Student: The target is the VapC9 PIN-like domain-containing protein from Nitrosopumilaceae: MARVVCDTSFLIHLATRRIHNIDSLEAEVGQVRFAVPLQVVSELRGLRRDPARSAGAGAALERAAPMERIKIPGDTADGALAAHAGSGVIIATMDRGLKRRVREAGGSVMSFHGDRIVLETH

The starting minibinder is: QKLSKEELREEFADELIEEAEYAAREMKEASDEEAEDLLKSFALFASVDSRQEVEHGELPQEDAEEIYERAMKIVEDELERKRQ

Computed backbone of the complex, before any changes:
């Protein structure tokens, strides 16, 4: 079983894309269990107040509805996620800066490339 | 082996443009309604992604806005093309 903690950028993609390689990914790392930080949920709720962003943020929140909510310490979602990466969880993000911080901490990153998930373990 | 600020800008621009081009290709195969939804979803993603780069201190606000507009032009041009 692989615990995967999502940031906002990843959830936006997950709400609009199907993961075509999910079976082969799970054969490699075990069943994937997504979780979402409370800070990410708050960010998406904030984005809903903007009419231009409301539909997309709502879709992301709906996709996140079955996920475990987690509370991680930190002032920002990015800082909190980077610090959490050293705990043996996978960080799912599209954010270049967060990917670098997670890799520098020795953690694993999951991201979309087209309709496929790319996993970088360490 | 840290990237320069210019290299970080180029990396962000290249990848956001690649995402925009992917969205535009999906729009070509979509109905008019679905294509509009794809554009809105890309716009949300691009706005979040560019804001995160600015908040990280890796990208000036002015550059993030320019790159966002370049990416949006790709998907907006595709929507306009479909409506003709």
């Amino acid at each position: 079983m692989a615990r995967v903690v999502c940031d906002t950028s990843f959830l936006i993609h997950l709400a609009t894309r199907r993961i075509h390689n999910i079976d082969s990914l799970e054969a490699e790392v075990g069943q994937v269990r997504f979780a979402v930080p409370l800070q990410v949920v708050s960010e998406l709720r904030g984005l809903r107040r903007d009419p231009a962003r409301s539909a997309g943020a709502g879709a992301a929140l709906e996709r996140a509805a079955p996920m475990e909510r987690i509370k991680i310490p930190g002032d920002t979602a990015d800082g909190a996620l980077a610090a959490h990466a050293g705990s043996g969880v996978i960080i799912a993000t599209m954010d270049r800066g967060l990917k670098r911080r997670v890799r520098e901490a020795g953690g694993s990153v999951m991201s979309f490339h087209g309709d496929r998930i790319v996993l970088e373990t360490h | 082996q840290k990237l320069s600020k210019e290299e970080l800008r180029e990396e962000f621009a290249d990848e956001l443009i690649e995402e925009a081009e992917y969205a535009a290709r999906e729009m070509k195969e979509a109905s008019d309604e679905e294509a509009e939804d794809l554009l809105k979803s890309f716009a949300l993603f691009a706005s979040v992604d560019s804001r995160q780069e600015v908040e990280h201190g890796e990208l000036p606000q002015e550059d993030a806005e320019e790159i966002y507009e370049r990416a949006m032009k790709i998907v907006e041009d595709e929507l306009e093309r479909k409506r003709q």

All structures and binding changes here are computed predictions, not measurements.

What does mutating the binder's Glu53 to Leu do?

Tutor: It comes out behind in the prediction. Glu53, in helix 2, sits near the target's Asp95, so removing its negative charge might seem useful. But the variant cannot be placed reliably on the target, so contacts offer no explanation.

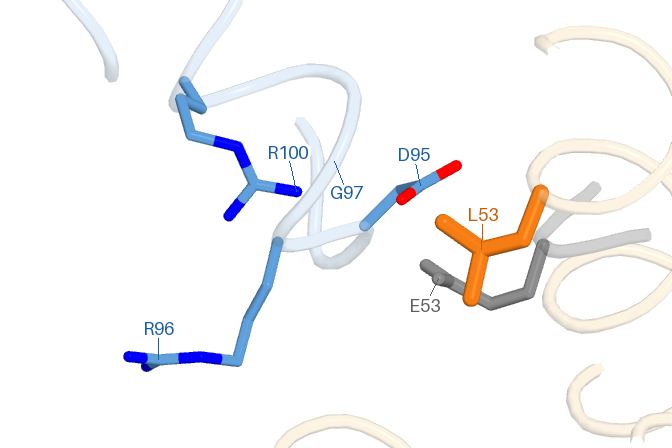
Glu53 to Leu near the target's Asp95 and Arg96, with the old side chain gray, the new one orange and target residues blue. Throughout, dashed lines are the polar contacts of just the one model drawn; the description keeps to bonds found in a majority of the models.

Student: What about Leu8 to Phe with Phe45 to Leu?

Tutor: The pair is expected to hurt. In the parent, Leu8 in helix 1 grazes the target's Arg100, while Phe45 in helix 2 rests against its Ser9, His13 and Met94. Leucine may cover that patch less well, but the variant's position is uncertain.

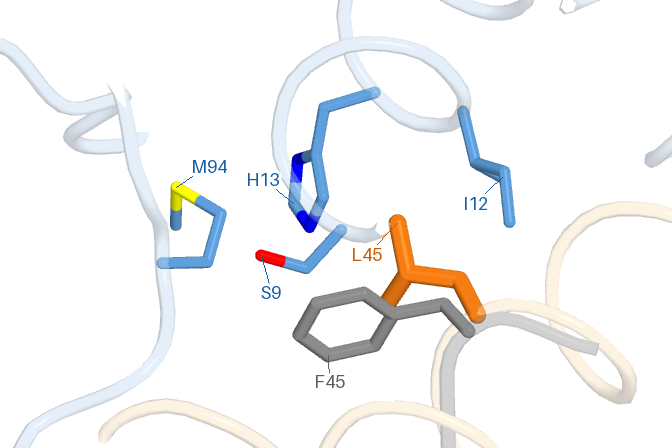
Phe45 to Leu beside the target's Ser9, Ile12, His13 and Met94.

Student: And Leu8 to Trp, Phe45 to Tyr and Glu53 to Asp?

Tutor: This variant also falls behind in the prediction. It enlarges side chains at 8 and 45 and shortens the acid at 53, but without a dependable binding arrangement, no one mutation can be blamed.

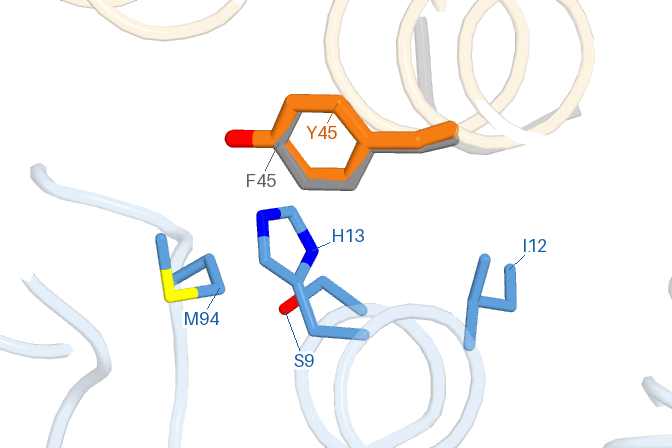
Phe45 to Tyr with the target's Ser9, Ile12, His13 and Met94.

Student: How does Glu19 to Asp with Glu53 to Arg fare?

Tutor: The prediction puts it behind. Glu19, in helix 1, hydrogen-bonds to the target's His13 and forms a salt bridge with its Arg17. A shorter acid might struggle to reach them, though the variant's placement is too doubtful to tell.

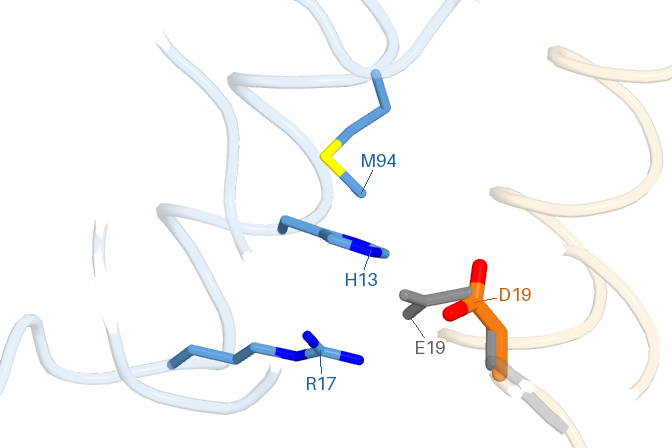
Glu19 to Asp, overlaid on the parent's pose, near the target's His13, Arg17 and Met94.

Student: What happens with Asp49 to Leu?

Tutor: It comes out far ahead in the prediction and becomes the parent. Asp49, in helix 2, only brushed the target's Met94 and Asp95, whereas leucine settles against both. Replacing an acid beside another acid with a nonpolar group probably eases repulsion and improves packing. The gain comes despite the binder's Glu15 losing its salt bridge to the target's Arg96.

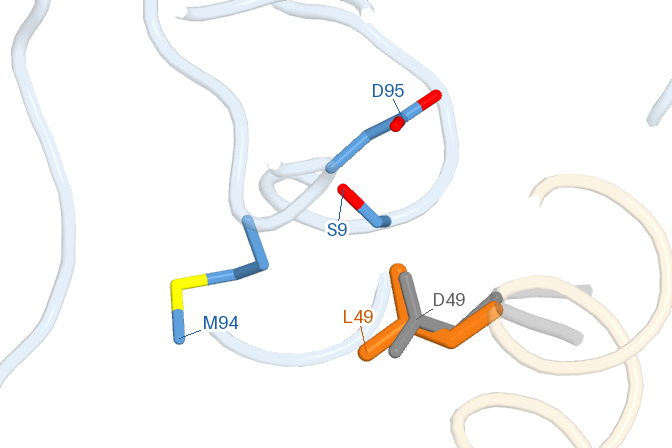
Asp49 to Leu by the target's Ser9, Met94 and Asp95.

Student: What about Leu8 to Asp, Glu18 to Asp and His56 to Arg?

Tutor: Together they are expected to help, and all carry forward. Leu8 offered the target's Arg96 a backbone hydrogen bond, while Asp8 makes a salt bridge with it. His56, in helix 2, touched the target's Asp78 and hydrogen-bonded to its Asp95. Arginine forms salt bridges with both, although it also nears the target's positive Arg101. Neither residue at 18 makes steady contact. Better charge matching is a plausible cause, but the credit is shared.

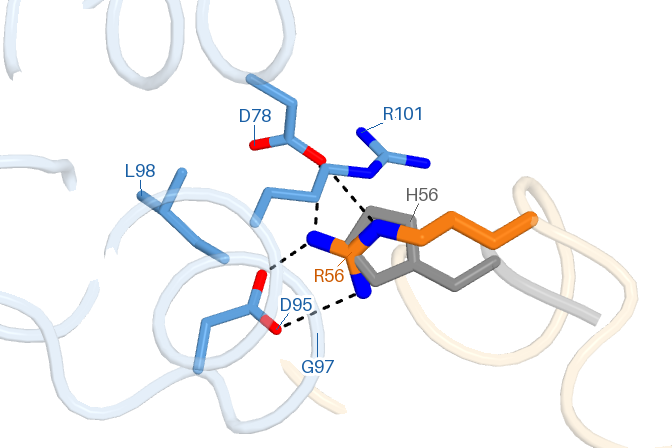
His56 to Arg among the target's Asp78, Asp95, Gly97 and Arg101.

Student: And Glu11 to Gln, Lys40 to Glu and Arg56 to His?

Tutor: That set trails the parent in the prediction. Gln11, in helix 1, has a hydrogen bond to the target's Arg96 where glutamate had a salt bridge. His56 retains contact with the target's Asp78 but gives up arginine's salt bridges. Position 40 just skims the target's Ala55 either way, so lost charge pairing seems the likelier cost.

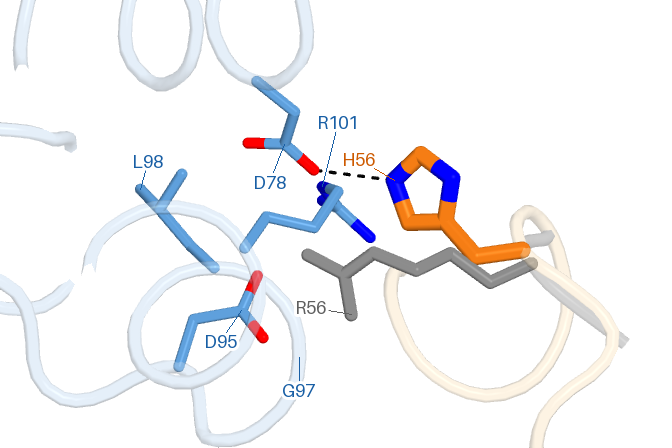
Arg56 to His near the target's Asp78, Asp95 and Gly97.

Student: What comes of Glu10 to Ala with Glu19 to Leu?

Tutor: They are expected to hurt badly. Position 10 has no lasting target contact before or after, which points toward position 19. Leucine lies against the target's Met94 but cannot reproduce glutamate's bonds to His13 and Arg17. A new salt bridge from the binder's Glu26 to Arg17 evidently does not compensate.

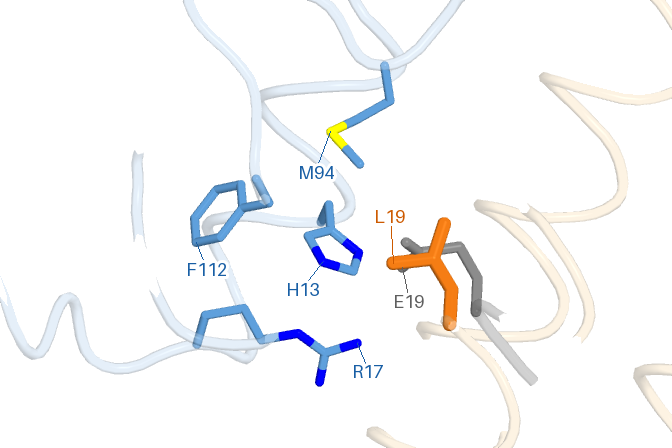
Glu19 to Leu beside the target's His13, Arg17 and Met94.

Student: How about Leu38 to Trp, Ser41 to Asp and Phe45 to Tyr?

Tutor: The variant ends up behind in the prediction, despite added contacts from helix 2. Positions 38 and 41 hardly reached the target before. Now Trp38 leans on its Thr16 and Arg17, and Asp41 hydrogen-bonds to Thr16. Tyr45 keeps phenylalanine's partners. Elsewhere, the binder's Glu15 and Arg56 slip away from the target's Arg96 and Gly97, respectively, but the cause of the setback is unclear.

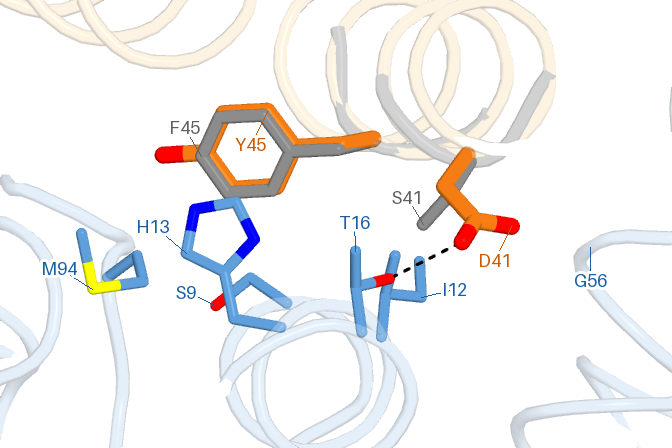
Phe45 to Tyr and Ser41 to Asp near the target's Ser9, His13, Thr16 and Met94.

Student: What do Phe12 to Tyr and Arg51 to Met do?

Tutor: The prediction is about level, so the parent stays. Tyr12, in helix 1, meets the target's Arg96 more fully than phenylalanine did, while the binder's Asp8, Glu11 and Glu15 lose packing there. Met51, in helix 2, forfeits arginine's salt bridge to the target's Glu43. The effects may cancel, or each may be small.

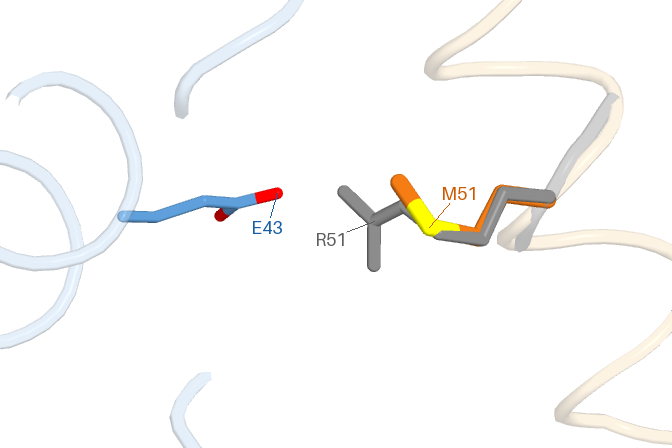
Arg51 to Met opposite the target's Glu43.

Student: And Tyr22 to His with Glu53 to Ala?

Tutor: This one lands far behind in the prediction. His22, in helix 1, keeps tyrosine's contacts with the target's Arg17 and Gly114. In this parent, Glu53 forms a salt bridge with the target's Arg96, which alanine cannot make, and the binder's Asp8 also shifts from Arg96 to Arg100. Weaker pairing around Arg96 may be responsible, though the smaller ring at 22 could contribute.

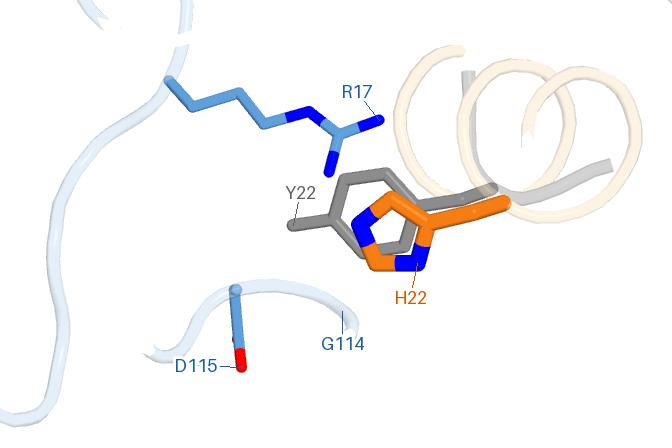
Tyr22 to His by the target's Arg17, Gly114 and Asp115.

Student: What about Gln52 to Asn with Glu58 to Asp?

Tutor: The pair comes out ahead in the prediction, giving a new parent. Gln52, in helix 2, was only in glancing contact with the target's Asp95, but asparagine hydrogen-bonds to it. Asp58, in a loop, preserves glutamate's salt bridge to the target's Arg100. Shorter side chains may fit here with less lost flexibility, though neither mutation is tested alone.

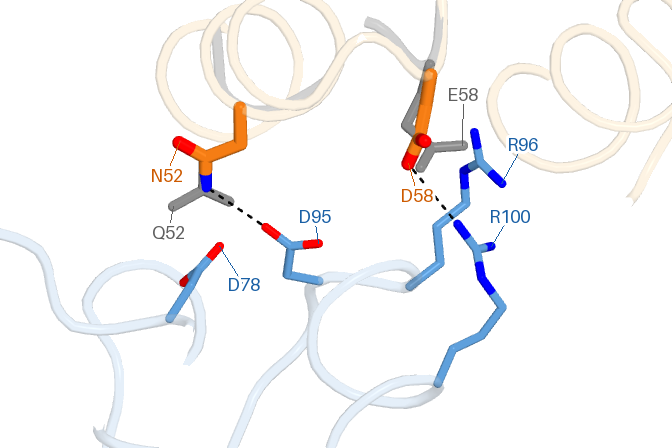
Glu58 to Asp and Gln52 to Asn near the target's Asp95, Arg96 and Arg100.

Student: How do Glu11 to Gln, Leu44 to Met and Val48 to Ser fare?

Tutor: They are expected to hurt. Gln11 again sacrifices a salt bridge to the target's Arg96. In helix 2, Met44 occupies leucine's site among the target's Ile12, Leu47, Arg53, Gly56 and Ala57, while Ser48 mostly loses valine's contact with its Thr8. Both the missing charge and the thinner packing could matter.

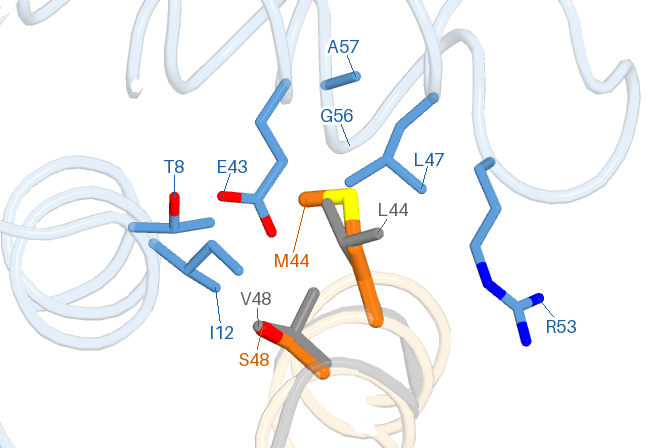
Leu44 to Met and Val48 to Ser with the target's Thr8, Ile12, Leu47 and Arg53.

Student: What if Asp8 goes to Leu and Arg56 to His?

Tutor: Reverting them leaves the variant behind in the prediction. The salt bridges from Asp8 to the target's Arg96, and from Arg56 to its Asp78 and Asp95, disappear. Asp18 remains, which suggests the earlier gain came from one or both of these charged residues.

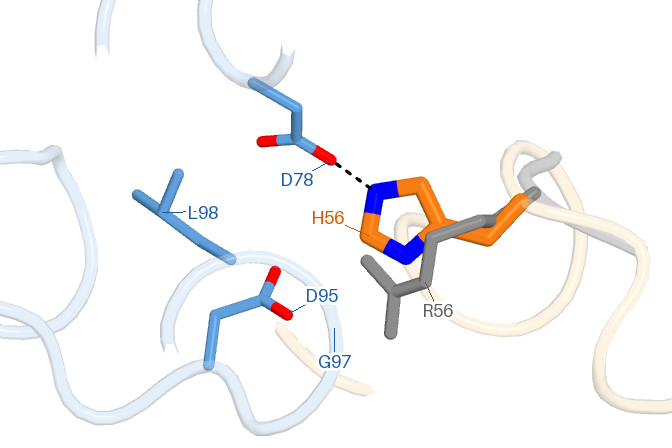
Arg56 to His beside the target's Asp78, Asp95, Gly97 and Leu98.

Student: And Glu15 to Trp, Tyr22 to Met and Asp58 to Asn?

Tutor: That combination is expected to hurt. Position 15 trades a faint contact with the target's Arg96 for packing against its Met94. Met22 loses tyrosine's contact with the target's Arg17 and hydrogen bond to the Asp115 backbone. Neutral Asn58 drops the salt bridge to the target's Arg100, and the binder's Glu19 loses its own to Arg17. These losses plausibly outweigh the new contacts.

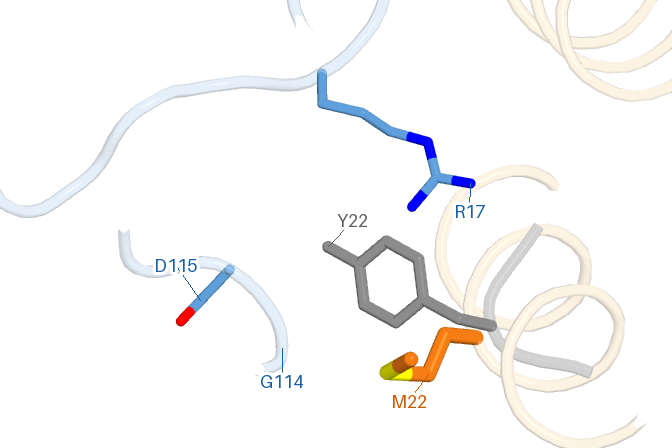
Tyr22 to Met near the target's Arg17, Gly114 and Asp115.

Student: What does Phe45 to Asp do?

Tutor: It falls far behind in the prediction. Aspartate hydrogen-bonds to the target's His13 and touches its Ile12, but abandons Ser9 and Met94. The binder's Leu44 and Val48 lose packing too. A small charged group is probably a poor substitute for a broad nonpolar ring here.

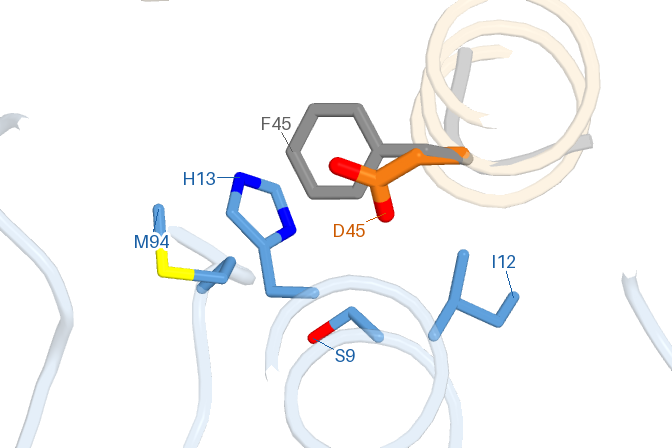
Phe45 to Asp among the target's Ser9, Ile12, His13 and Met94.

Student: Which design is best overall?

Tutor: It is the one carrying Leu8 to Asp, Glu18 to Asp, Asp49 to Leu, Gln52 to Asn, His56 to Arg and Glu58 to Asp. It comes out far ahead of the start, with a confidently predicted interface: QKLSKEEDREEFADELIDEAEYAAREMKEASDEEAEDLLKSFALFASVLSRNEVERGDLPQEDAEEIYERAMKIVEDELERKRQ

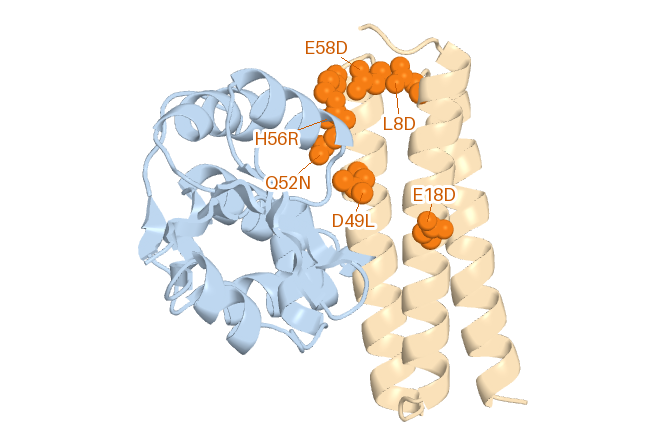
The final complex, with the target pale blue, the binder pale orange and side chains that differ from the start as orange spheres.

Student: So what does this target want from a binder?

Tutor: The predictions favor a nonpolar center on helix 2, with Leu44, Phe45, Val48 and Leu49 covering the target's Thr8, Ser9, Ile12, Met94 and Asp95. Single mutations give the clearest support to Phe45 and Leu49.

Around that center, they favor matched polar partners, though this evidence comes mostly from combined mutations. Acids at binder positions 8, 11 and 53 meet the target's Arg96, and an acid at 58 meets its Arg100. The binder's Glu19 and Tyr22 engage the target's His13, Arg17 and Gly114. Its Arg56 pairs with the target's Asp78 and Asp95, and its Asn52 hydrogen-bonds to Asp95.

The predictions argue against acids at 45 or 49, against nonpolar replacements for Glu19 or Glu53, and against assuming that added bulk or extra contacts will help.